Interviewer: The target is antibiotic biosynthesis monooxygenase from Pseudomonadota: MSKQITVLAIARAKPGMEAELGKRLLAMVEPSRTEEGCISYDMHQSNEDPAVWMAYETWRSDEDLTLHFEKPYLRAFAETAEEVVAEPINIQKFSIKS

The starting antibody Fv, numbered sequentially along each chain, is: VH: QVQLQQSGPRLVRPSQTLSLTCAISGDSITRKFKDWSWIRQSPSRGLEWLGRTSFLKGWTNYYAVSVKSRITVNPDTSRNQFTLQLNSVTPEDTALYYCARLGGLFIHSLTVDYWGQGTLVTVSS VL: QSALTQPASVSGSPGQSITISCTGTSSDFPYLNGVSWYQQHPDKAPKVLLYDGFIRASGVSSRFSGSKSGNTASLTISGLQAEDQADYHCSSVTSDGNIVFGGGTKLTVL

The predicted pose of the binder on its target:
Amino acid sequence: MSKQITVLAIARAKPGMEAELGKRLLAMVEPSRTEEGCISYDMHQSNEDPAVWMAYETWRSDEDLTLHFEKPYLRAFAETAEEVVAEPINIQKFSIKS
Amino acid sequence: QVQLQQSGPRLVRPSQTLSLTCAISGDSITRKFKDWSWIRQSPSRGLEWLGRTSFLKGWTNYYAVSVKSRITVNPDTSRNQFTLQLNSVTPEDTALYYCARLGGLFIHSLTVDYWGQGTLVTVSS
Amino acid sequence: QSALTQPASVSGSPGQSITISCTGTSSDFPYLNGVSWYQQHPDKAPKVLLYDGFIRASGVSSRFSGSKSGNTASLTISGLQAEDQADYHCSSVTSDGNIVFGGGTKLTVL
């Protein structure tokens, strides 16, 4: 039984890296949406703090989310993310209850 | 460059307290998204995590079940260092002790990204 | 105090690819990205190879890669070289915030 998973991922840019973080995050949107297990993938920027970005994602299953984290474009982002993020990325999983 | 420099005695008698110190350079012990940890290594048990201290929500300590009744990890912000205290040692506590910084890209990552040089501690009479 | 299960040893020839497994229970792997891999040469401290299951540490060759399926994490080393001969350790983070290590794997390059 696959269970749909909702993901919130919150990243904060280093000072001076706000646009570069955004560029890198936005570059993952199209590839992520083409994954068979991706139901939705929407990148957001905070209205109050332009350094703060949030991905709102829904995935078909936990396994499909695992496959997403193994994709080359995600690995490429992750390998250089320390250049642009000010702190560890807060990523959490939720189950829809409504 | 982050460097972790260990100090402390290499011989401890059974029933005494093992105390080690880890001095941090190139980083602050109060960095909110890094934890500071002690890990030991022995031929019979391999790498064994002992405990960590975290400043994220104020100082919080986490200890491995196997040692939690005997261990204390103490941060010292004024000296930018942290200590291990392991009480009531036995010969089974003989090991190579490492201090370590923990962290990673994701908030639940507790990956050791810097290790101290290691201190071989022998517990023997 | 269960350890993650790794093979005690693996071997390969220069130029080959090898995979080292790291198996636990579901309670050992509660997080998607909680697995780490370390390389340790004799008489040296371990050094991190992979953060969060697959993120290469600074200066680590692209020959090292990680993956996970179910309760098994894997480290793959492609294009084996003599300097890859070392001990390899995995670790995971439990839901209680504890760290558990694997028993270690000795890689021999023949």
């Amino acid at each position: 039984m696959s269970k749909q998973i909702t993901v919130l991922a919150i990243a904060r840019a280093k000072p001076g890296m706000e646009a570069e973080l955004g560029k890198r995050l936005l570059a993952m949107v199209e590839p992520s949406r083409t994954e068979e297990g991706c139901i939705s993938y929407d990148m957001h920027q905070s209205n109050e703090d332009p350094a703060v970005w949030m991905a709102y994602e829904t995935w078909r299953s936990d396994e499909d989310l695992t496959l997403h984290f193994e994709k080359p474009y995600l690995r490429a982002f992750a390998e250089t993310a320390e250049e642009v993020v000010a702190e560890p990325i807060n990523i959490q999983k939720f189950s829809i209850k409504s | 460059q982050v460097q972790l420099q260990q100090s402390g005695p290499r011989l401890v008698r059974p029933s005494q307290t093992l105390s080690l110190t880890c001095a941090i350079s190139g980083d602050s012990i109060t960095r909110k998204f890094k934890d500071w940890s002690w890990i030991r290594q022995s031929p019979s048990r391999g790498l064994e995590w002992l405990g960590r201290t975290s400043f994220l929500k104020g100082w919080t300590n986490y200890y491995a079940v196997s040692v939690k009744s005997r261990i204390t990890v103490n941060p010292d912000t004024s000296r930018n260092q942290f200590t291990l205290q392991l009480n009531s040692v036995t010969p089974e506590d003989t090991a190579l002790y490492y201090c370590a910084r923990l962290g990673g890209l994701f908030i639940h990552s507790l990956t050791v990204d810097y290790w101290g040089q290691g201190t071989l501690v022998t517990v023997s009479s | 105090q269960s350890a993650l299960t790794q093979p005690a040893s693996v071997s390969g020839s220069p130029g080959q690819s090898i995979t080292i497994s790291c198996t636990g229970t579901s309670s050992d792997f509660p997080y998607l990205n909680g697995v780490s891999w370390y390389q340790q040469h004799p008489d040296k401290a371990p050094k991190v190879l992979l953060y969060d299951g697959f993120i290469r540490a600074s200066g680590v060759s692209s020959r090292f890669s990680g993956s996970k399926s179910g309760n098994t994490a894997s480290l793959t080393i492609s294009g084996l070289q003599a300097e890859d001969q070392a001990d390899y350790h995995c670790s995971s983070v439990t839901s209680d915030g504890n760290i558990v290590f694997g028993g270690g794997t000795k890689l021999t390059v023949l």

Designer: Every structure here, and every gain, loss or tie, is computed rather than measured.

Interviewer: Characterise the binding outcome of heavy I107K.

Designer: Predicted binding improves greatly, so the mutation is carried forward. In CDR-H3, either residue makes a backbone hydrogen bond with target I89 and rests against target N90, so the contacts don't explain the gain. Lysine may suit a spot beside a polar asparagine better than isoleucine does.

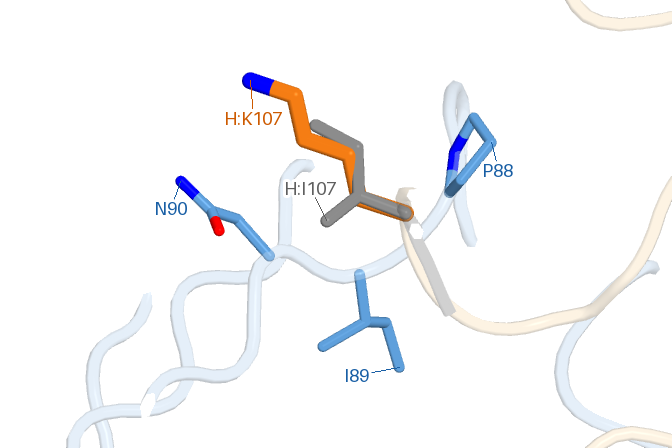
Heavy I107K, with the old side chain gray, the new one orange, and target P88, I89 and N90 blue. Throughout, dashed lines are the polar contacts of just the one model drawn; the text follows the consensus of the predictions, so the two can differ.

Interviewer: Is binding gained or reduced with heavy F106Y?

Designer: Neither; the prediction is about the same, so phenylalanine stays. Both rings lie against target F69, I89 and I91, suggesting that this hydrophobic patch tolerates an added hydroxyl. The binder shifts, giving heavy F33 more contact while light L32 and I55 lose some.

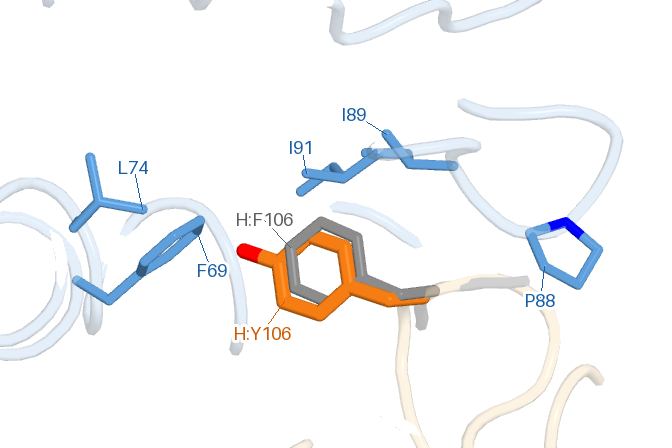
Heavy F106Y with target F69, L74, P88, I89 and I91.

Interviewer: Would you keep the light L32E variant or drop it?

Designer: Keep it; modelled binding improves. This CDR-L1 residue leaves target F69 and I91 and forms a salt bridge with target K93. A more polar side chain may suit that neighbour. The binder also moves, bringing heavy F33 against target E82, V85 and A86, so the bridge can't be singled out as the cause.

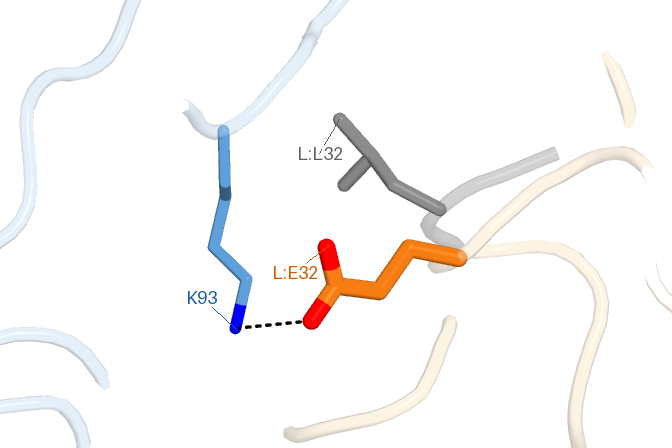
Light L32E with target K93, the old binder overlaid on the new pose.

Interviewer: I'm deciding whether to order the light V93L variant. Does it bind better or worse than the best design so far?

Designer: Worse; predicted binding drops, so valine stays. Neither side chain has a lasting target contact from this CDR-L3 position. Light R56 loses its salt bridge to target E63, but the contacts offer no direct explanation.

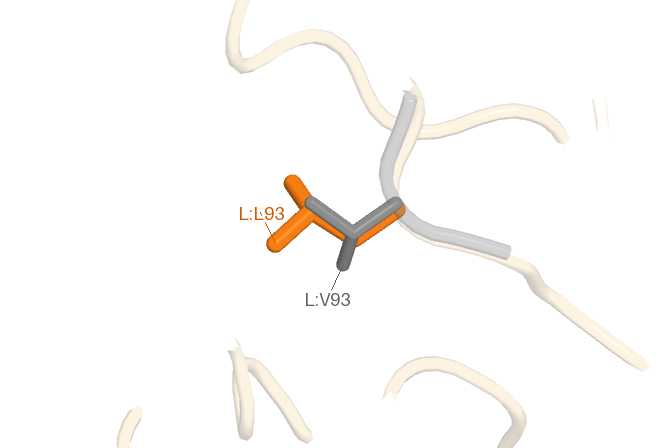
Light V93L, with no target residue near enough to draw.

Interviewer: Would heavy F33H bind better or worse than the best design so far?

Designer: Worse, by prediction, so it is set aside. The CDR-H1 phenylalanine spreads across target E82, V85, A86, E87 and P88. Histidine gains a hydrogen bond to the target's V85 backbone but loses A86 and P88. The larger, less polar ring probably covers this stretch better.

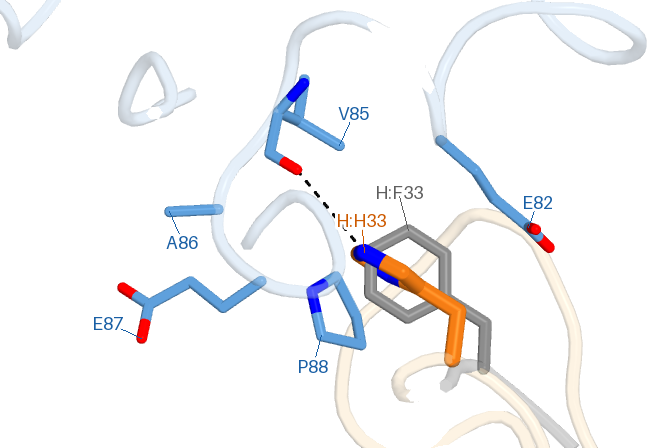
Heavy F33H with target E82, V85, A86, E87 and P88.

Interviewer: Characterise the outcome of heavy R31K.

Designer: Computed binding is essentially unchanged, and arginine stays. Both side chains reach from CDR-H1 to form a salt bridge with target E82, so either positive group seems to serve.

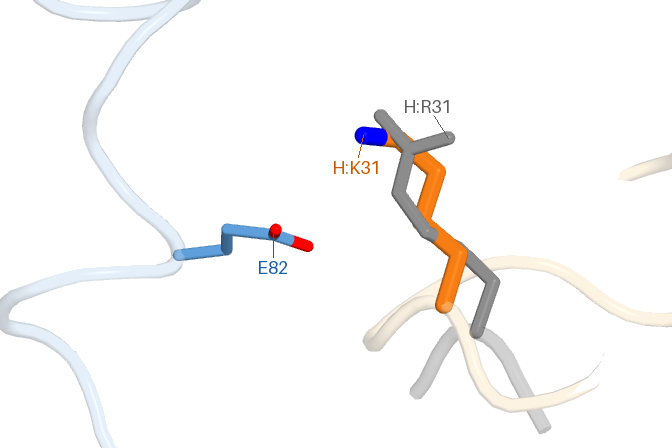
Heavy R31K with target E82.

Interviewer: Is binding gained or reduced with heavy R31L?

Designer: Reduced in the prediction, so arginine stays again. Leucine still touches target E82 but cannot pair with its charge. Taken with the lysine variant, this suggests that positive charge matters more here than simple contact.

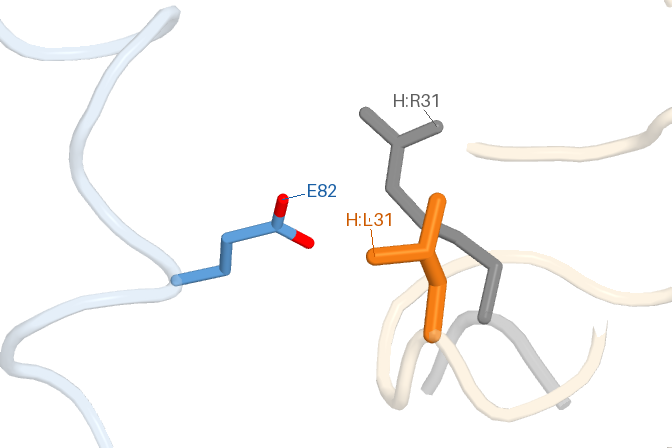
Heavy R31L with target E82.

Interviewer: Would you keep or drop heavy F106L?

Designer: Drop it; predicted binding suffers badly. Phenylalanine spans target F69, I89 and I91, whereas leucine reaches only I91. Since tyrosine is tolerated, the patch appears to need a broad aromatic ring, which a smaller branched side chain can't replace.

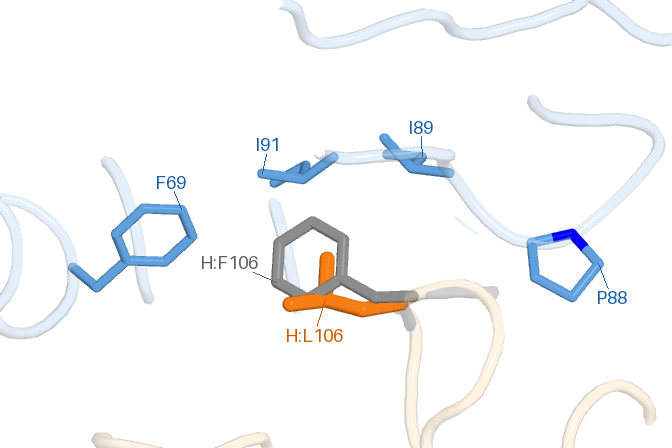
Heavy F106L with target F69, P88, I89 and I91.

Interviewer: I'm considering ordering light I55L. Does it bind better or worse than the best design so far?

Designer: Neither; it is expected to bind about as well, so isoleucine stays. Both isomers sit against target F69 from CDR-L2, and their branching seems unimportant.

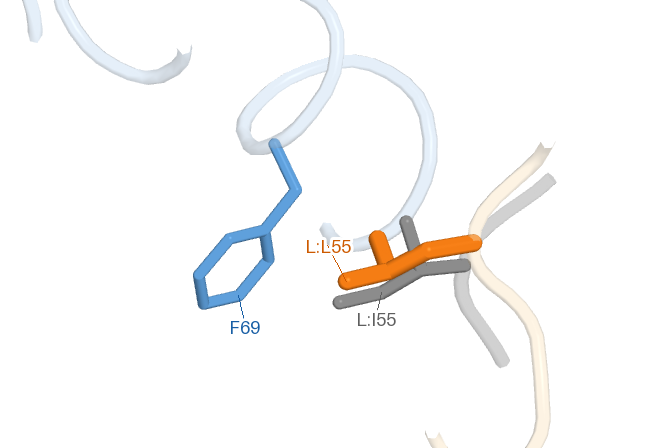
Light I55L with target F69.

Interviewer: Would light E32Y bind better or worse?

Designer: About the same, as modelled, so glutamate stays. Tyrosine lies against target K93 without the salt bridge. Elsewhere, light Y51 and R56 gain hydrogen bonds to target R75 and E70 respectively, while light R56 loses its bridge to target E63. These changes may balance out, or the charge at light 32 may matter little.

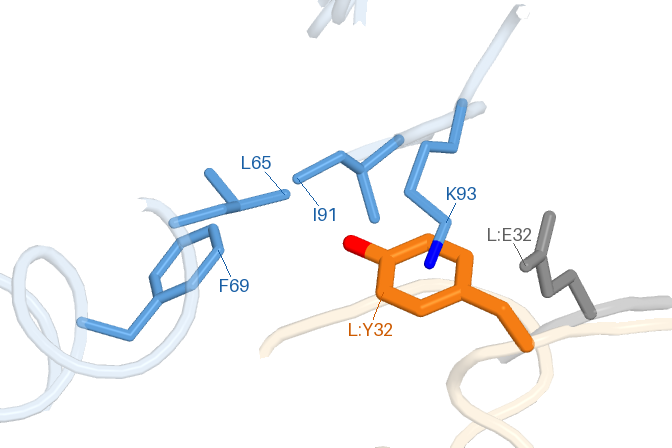
Light E32Y with target L65, F69, I91 and K93.

Interviewer: Characterise the binding outcome of heavy L105S.

Designer: Predicted binding is severely impaired, so leucine stays. In CDR-H3, it nestles against target A78 and I89. Serine retains the backbone hydrogen bond with target I89 and adds a hydrogen bond to the target's A78 backbone, but loses the packing against I89. A small polar group apparently can't replace the hydrophobic bulk.

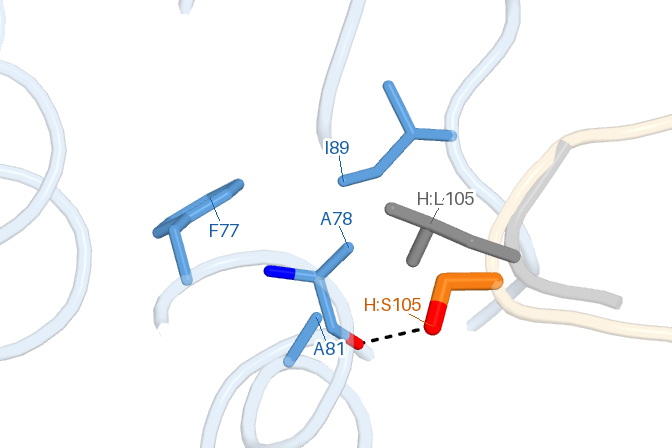
Heavy L105S with target F77, A78, A81 and I89.

Interviewer: Is binding gained or reduced with heavy G103N?

Designer: Gained, by prediction, and this becomes the best design so far. Neither residue keeps a steady hold on the target, so the contacts don't explain it. Replacing a flexible glycine might settle CDR-H3, but that is conjecture.

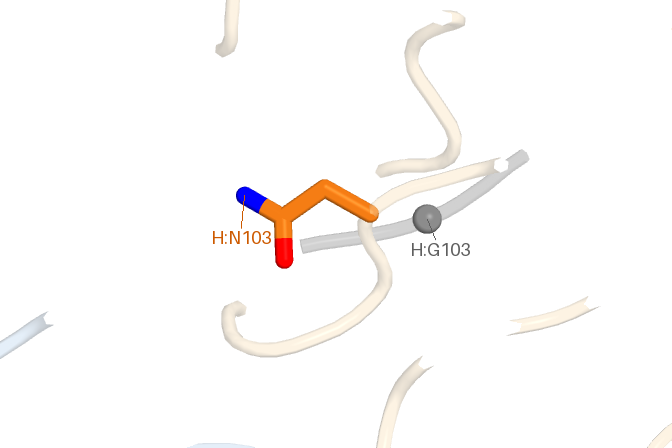
Heavy G103N, with no target residue near enough to draw.

Interviewer: Would you keep or drop light F54Q?

Designer: Either way; computed binding hardly shifts, so phenylalanine stays. Its ring meets target L65, T66, F69 and K93 from CDR-L2. Glutamine touches less of that surface but hydrogen-bonds to target D62 and T66, and nearby light-chain residues gain contacts. These may offset the lost packing.

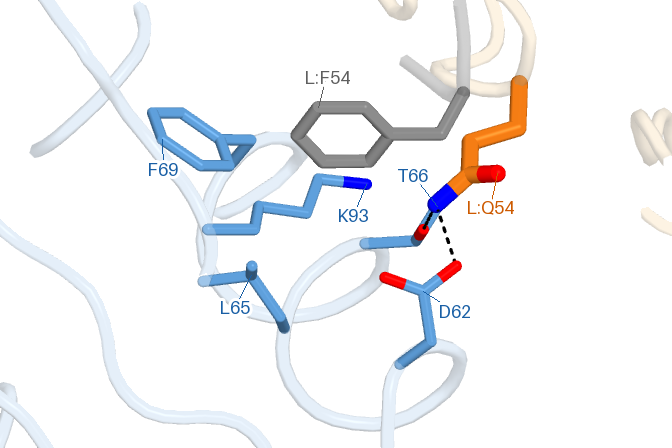
Light F54Q with target D62, L65, T66, F69 and K93.

Interviewer: Before I order light E32D, does it bind better or worse than the best design so far?

Designer: Neither; the prediction is about level, and glutamate stays. The shorter aspartate loses the salt bridge to target K93 and has no lasting target contact. That suggests the bridge is dispensable.

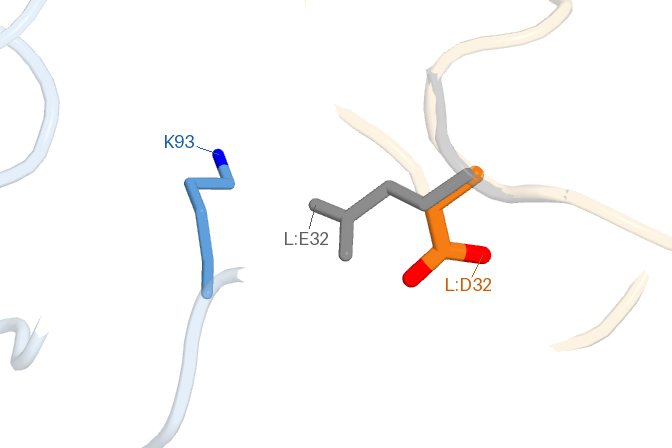
Light E32D with target K93.

Interviewer: Would light R56L bind better or worse?

Designer: Worse, as modelled, so arginine stays. From CDR-L2, it forms salt bridges with target E63 and E70. Leucine instead touches target T66 and E70, with a backbone hydrogen bond to target R75. Positive charge probably suits this acidic helix, though light E32 also loses its bridge to target K93.

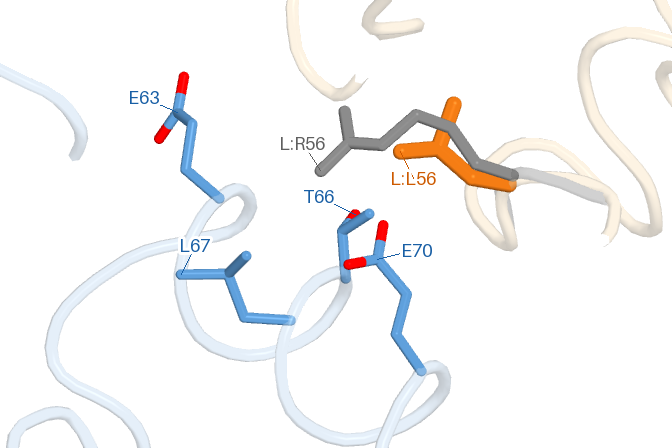
Light R56L with target E63, T66, L67 and E70.

Interviewer: Characterise light E32Y now that heavy N103 is in place.

Designer: Predicted binding is again about unchanged, and glutamate stays. Tyrosine trades the salt bridge for packing against target K93. Heavy F106 and light F54 slip off target F69, while hydrogen bonds from light Y51 and R56 appear and may compensate.

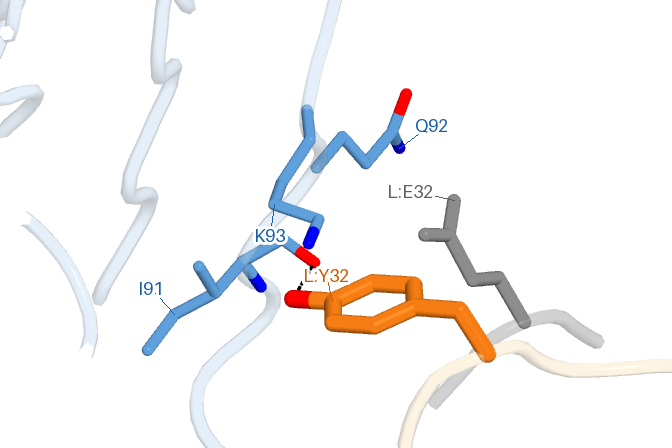
Light E32Y with target I91, Q92 and K93.

Interviewer: Is binding gained or reduced with light F54M?

Designer: Neither, in the prediction, so phenylalanine stays. Methionine gives up the ring's packing and only grazes target T66 and E70, while light Y51 and R56 gain hydrogen bonds. As with glutamine, the interface seems able to adjust to losing this ring.

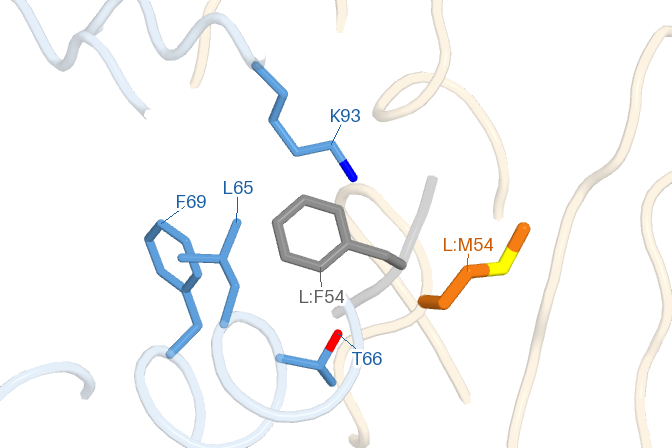
Light F54M with target L65, T66, F69 and K93.

Interviewer: Would you keep or drop heavy G104I?

Designer: Either way; modelled binding is much the same, so glycine stays. Both residues merely brush target P88 from CDR-H3. Heavy K32 and L56 pick up contacts with target E82 and P88 respectively, without evident benefit.

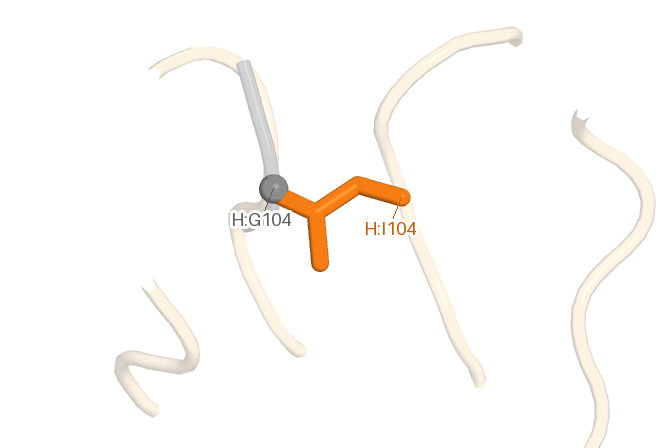
Heavy G104I, with no target residue near enough to draw.

Interviewer: Which design is best overall?

Designer: The one carrying heavy I107K, heavy G103N and light L32E. It is predicted to bind far better than the start, with a confidently modelled interface: VH: QVQLQQSGPRLVRPSQTLSLTCAISGDSITRKFKDWSWIRQSPSRGLEWLGRTSFLKGWTNYYAVSVKSRITVNPDTSRNQFTLQLNSVTPEDTALYYCARLNGLFKHSLTVDYWGQGTLVTVSS VL: QSALTQPASVSGSPGQSITISCTGTSSDFPYENGVSWYQQHPDKAPKVLLYDGFIRASGVSSRFSGSKSGNTASLTISGLQAEDQADYHCSSVTSDGNIVFGGGTKLTVL

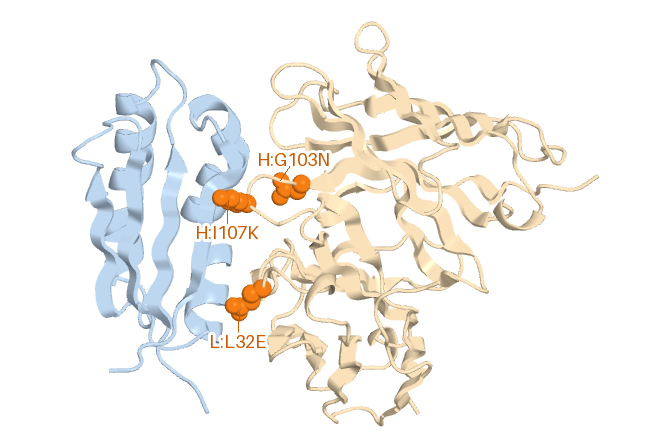
The whole final complex, with the target pale blue, the binder pale orange and side chains that differ from the start as orange spheres.

Interviewer: What does this target want from a binder?

Designer: The predictions favor a CDR-H3 whose backbone pairs with target I89, with hydrophobic bulk at heavy 105, an aromatic ring at heavy 106 and lysine over isoleucine at heavy 107. They also favor phenylalanine at heavy 33, covering target V85 through P88. Around that core, they prefer positive charge at heavy 31, facing target E82, and at light 56, facing target E63 and E70.

Asparagine is preferred to glycine at heavy 103, for unclear reasons. At light 32, glutamate beats leucine, and aspartate or tyrosine does about as well as glutamate. Light 54 tolerates glutamine or methionine, and light 55 tolerates leucine. The predictions argue against serine at heavy 105 and leucine at heavy 106 above all, and also against histidine at heavy 33 and leucine at heavy 31, light 56 or light 93.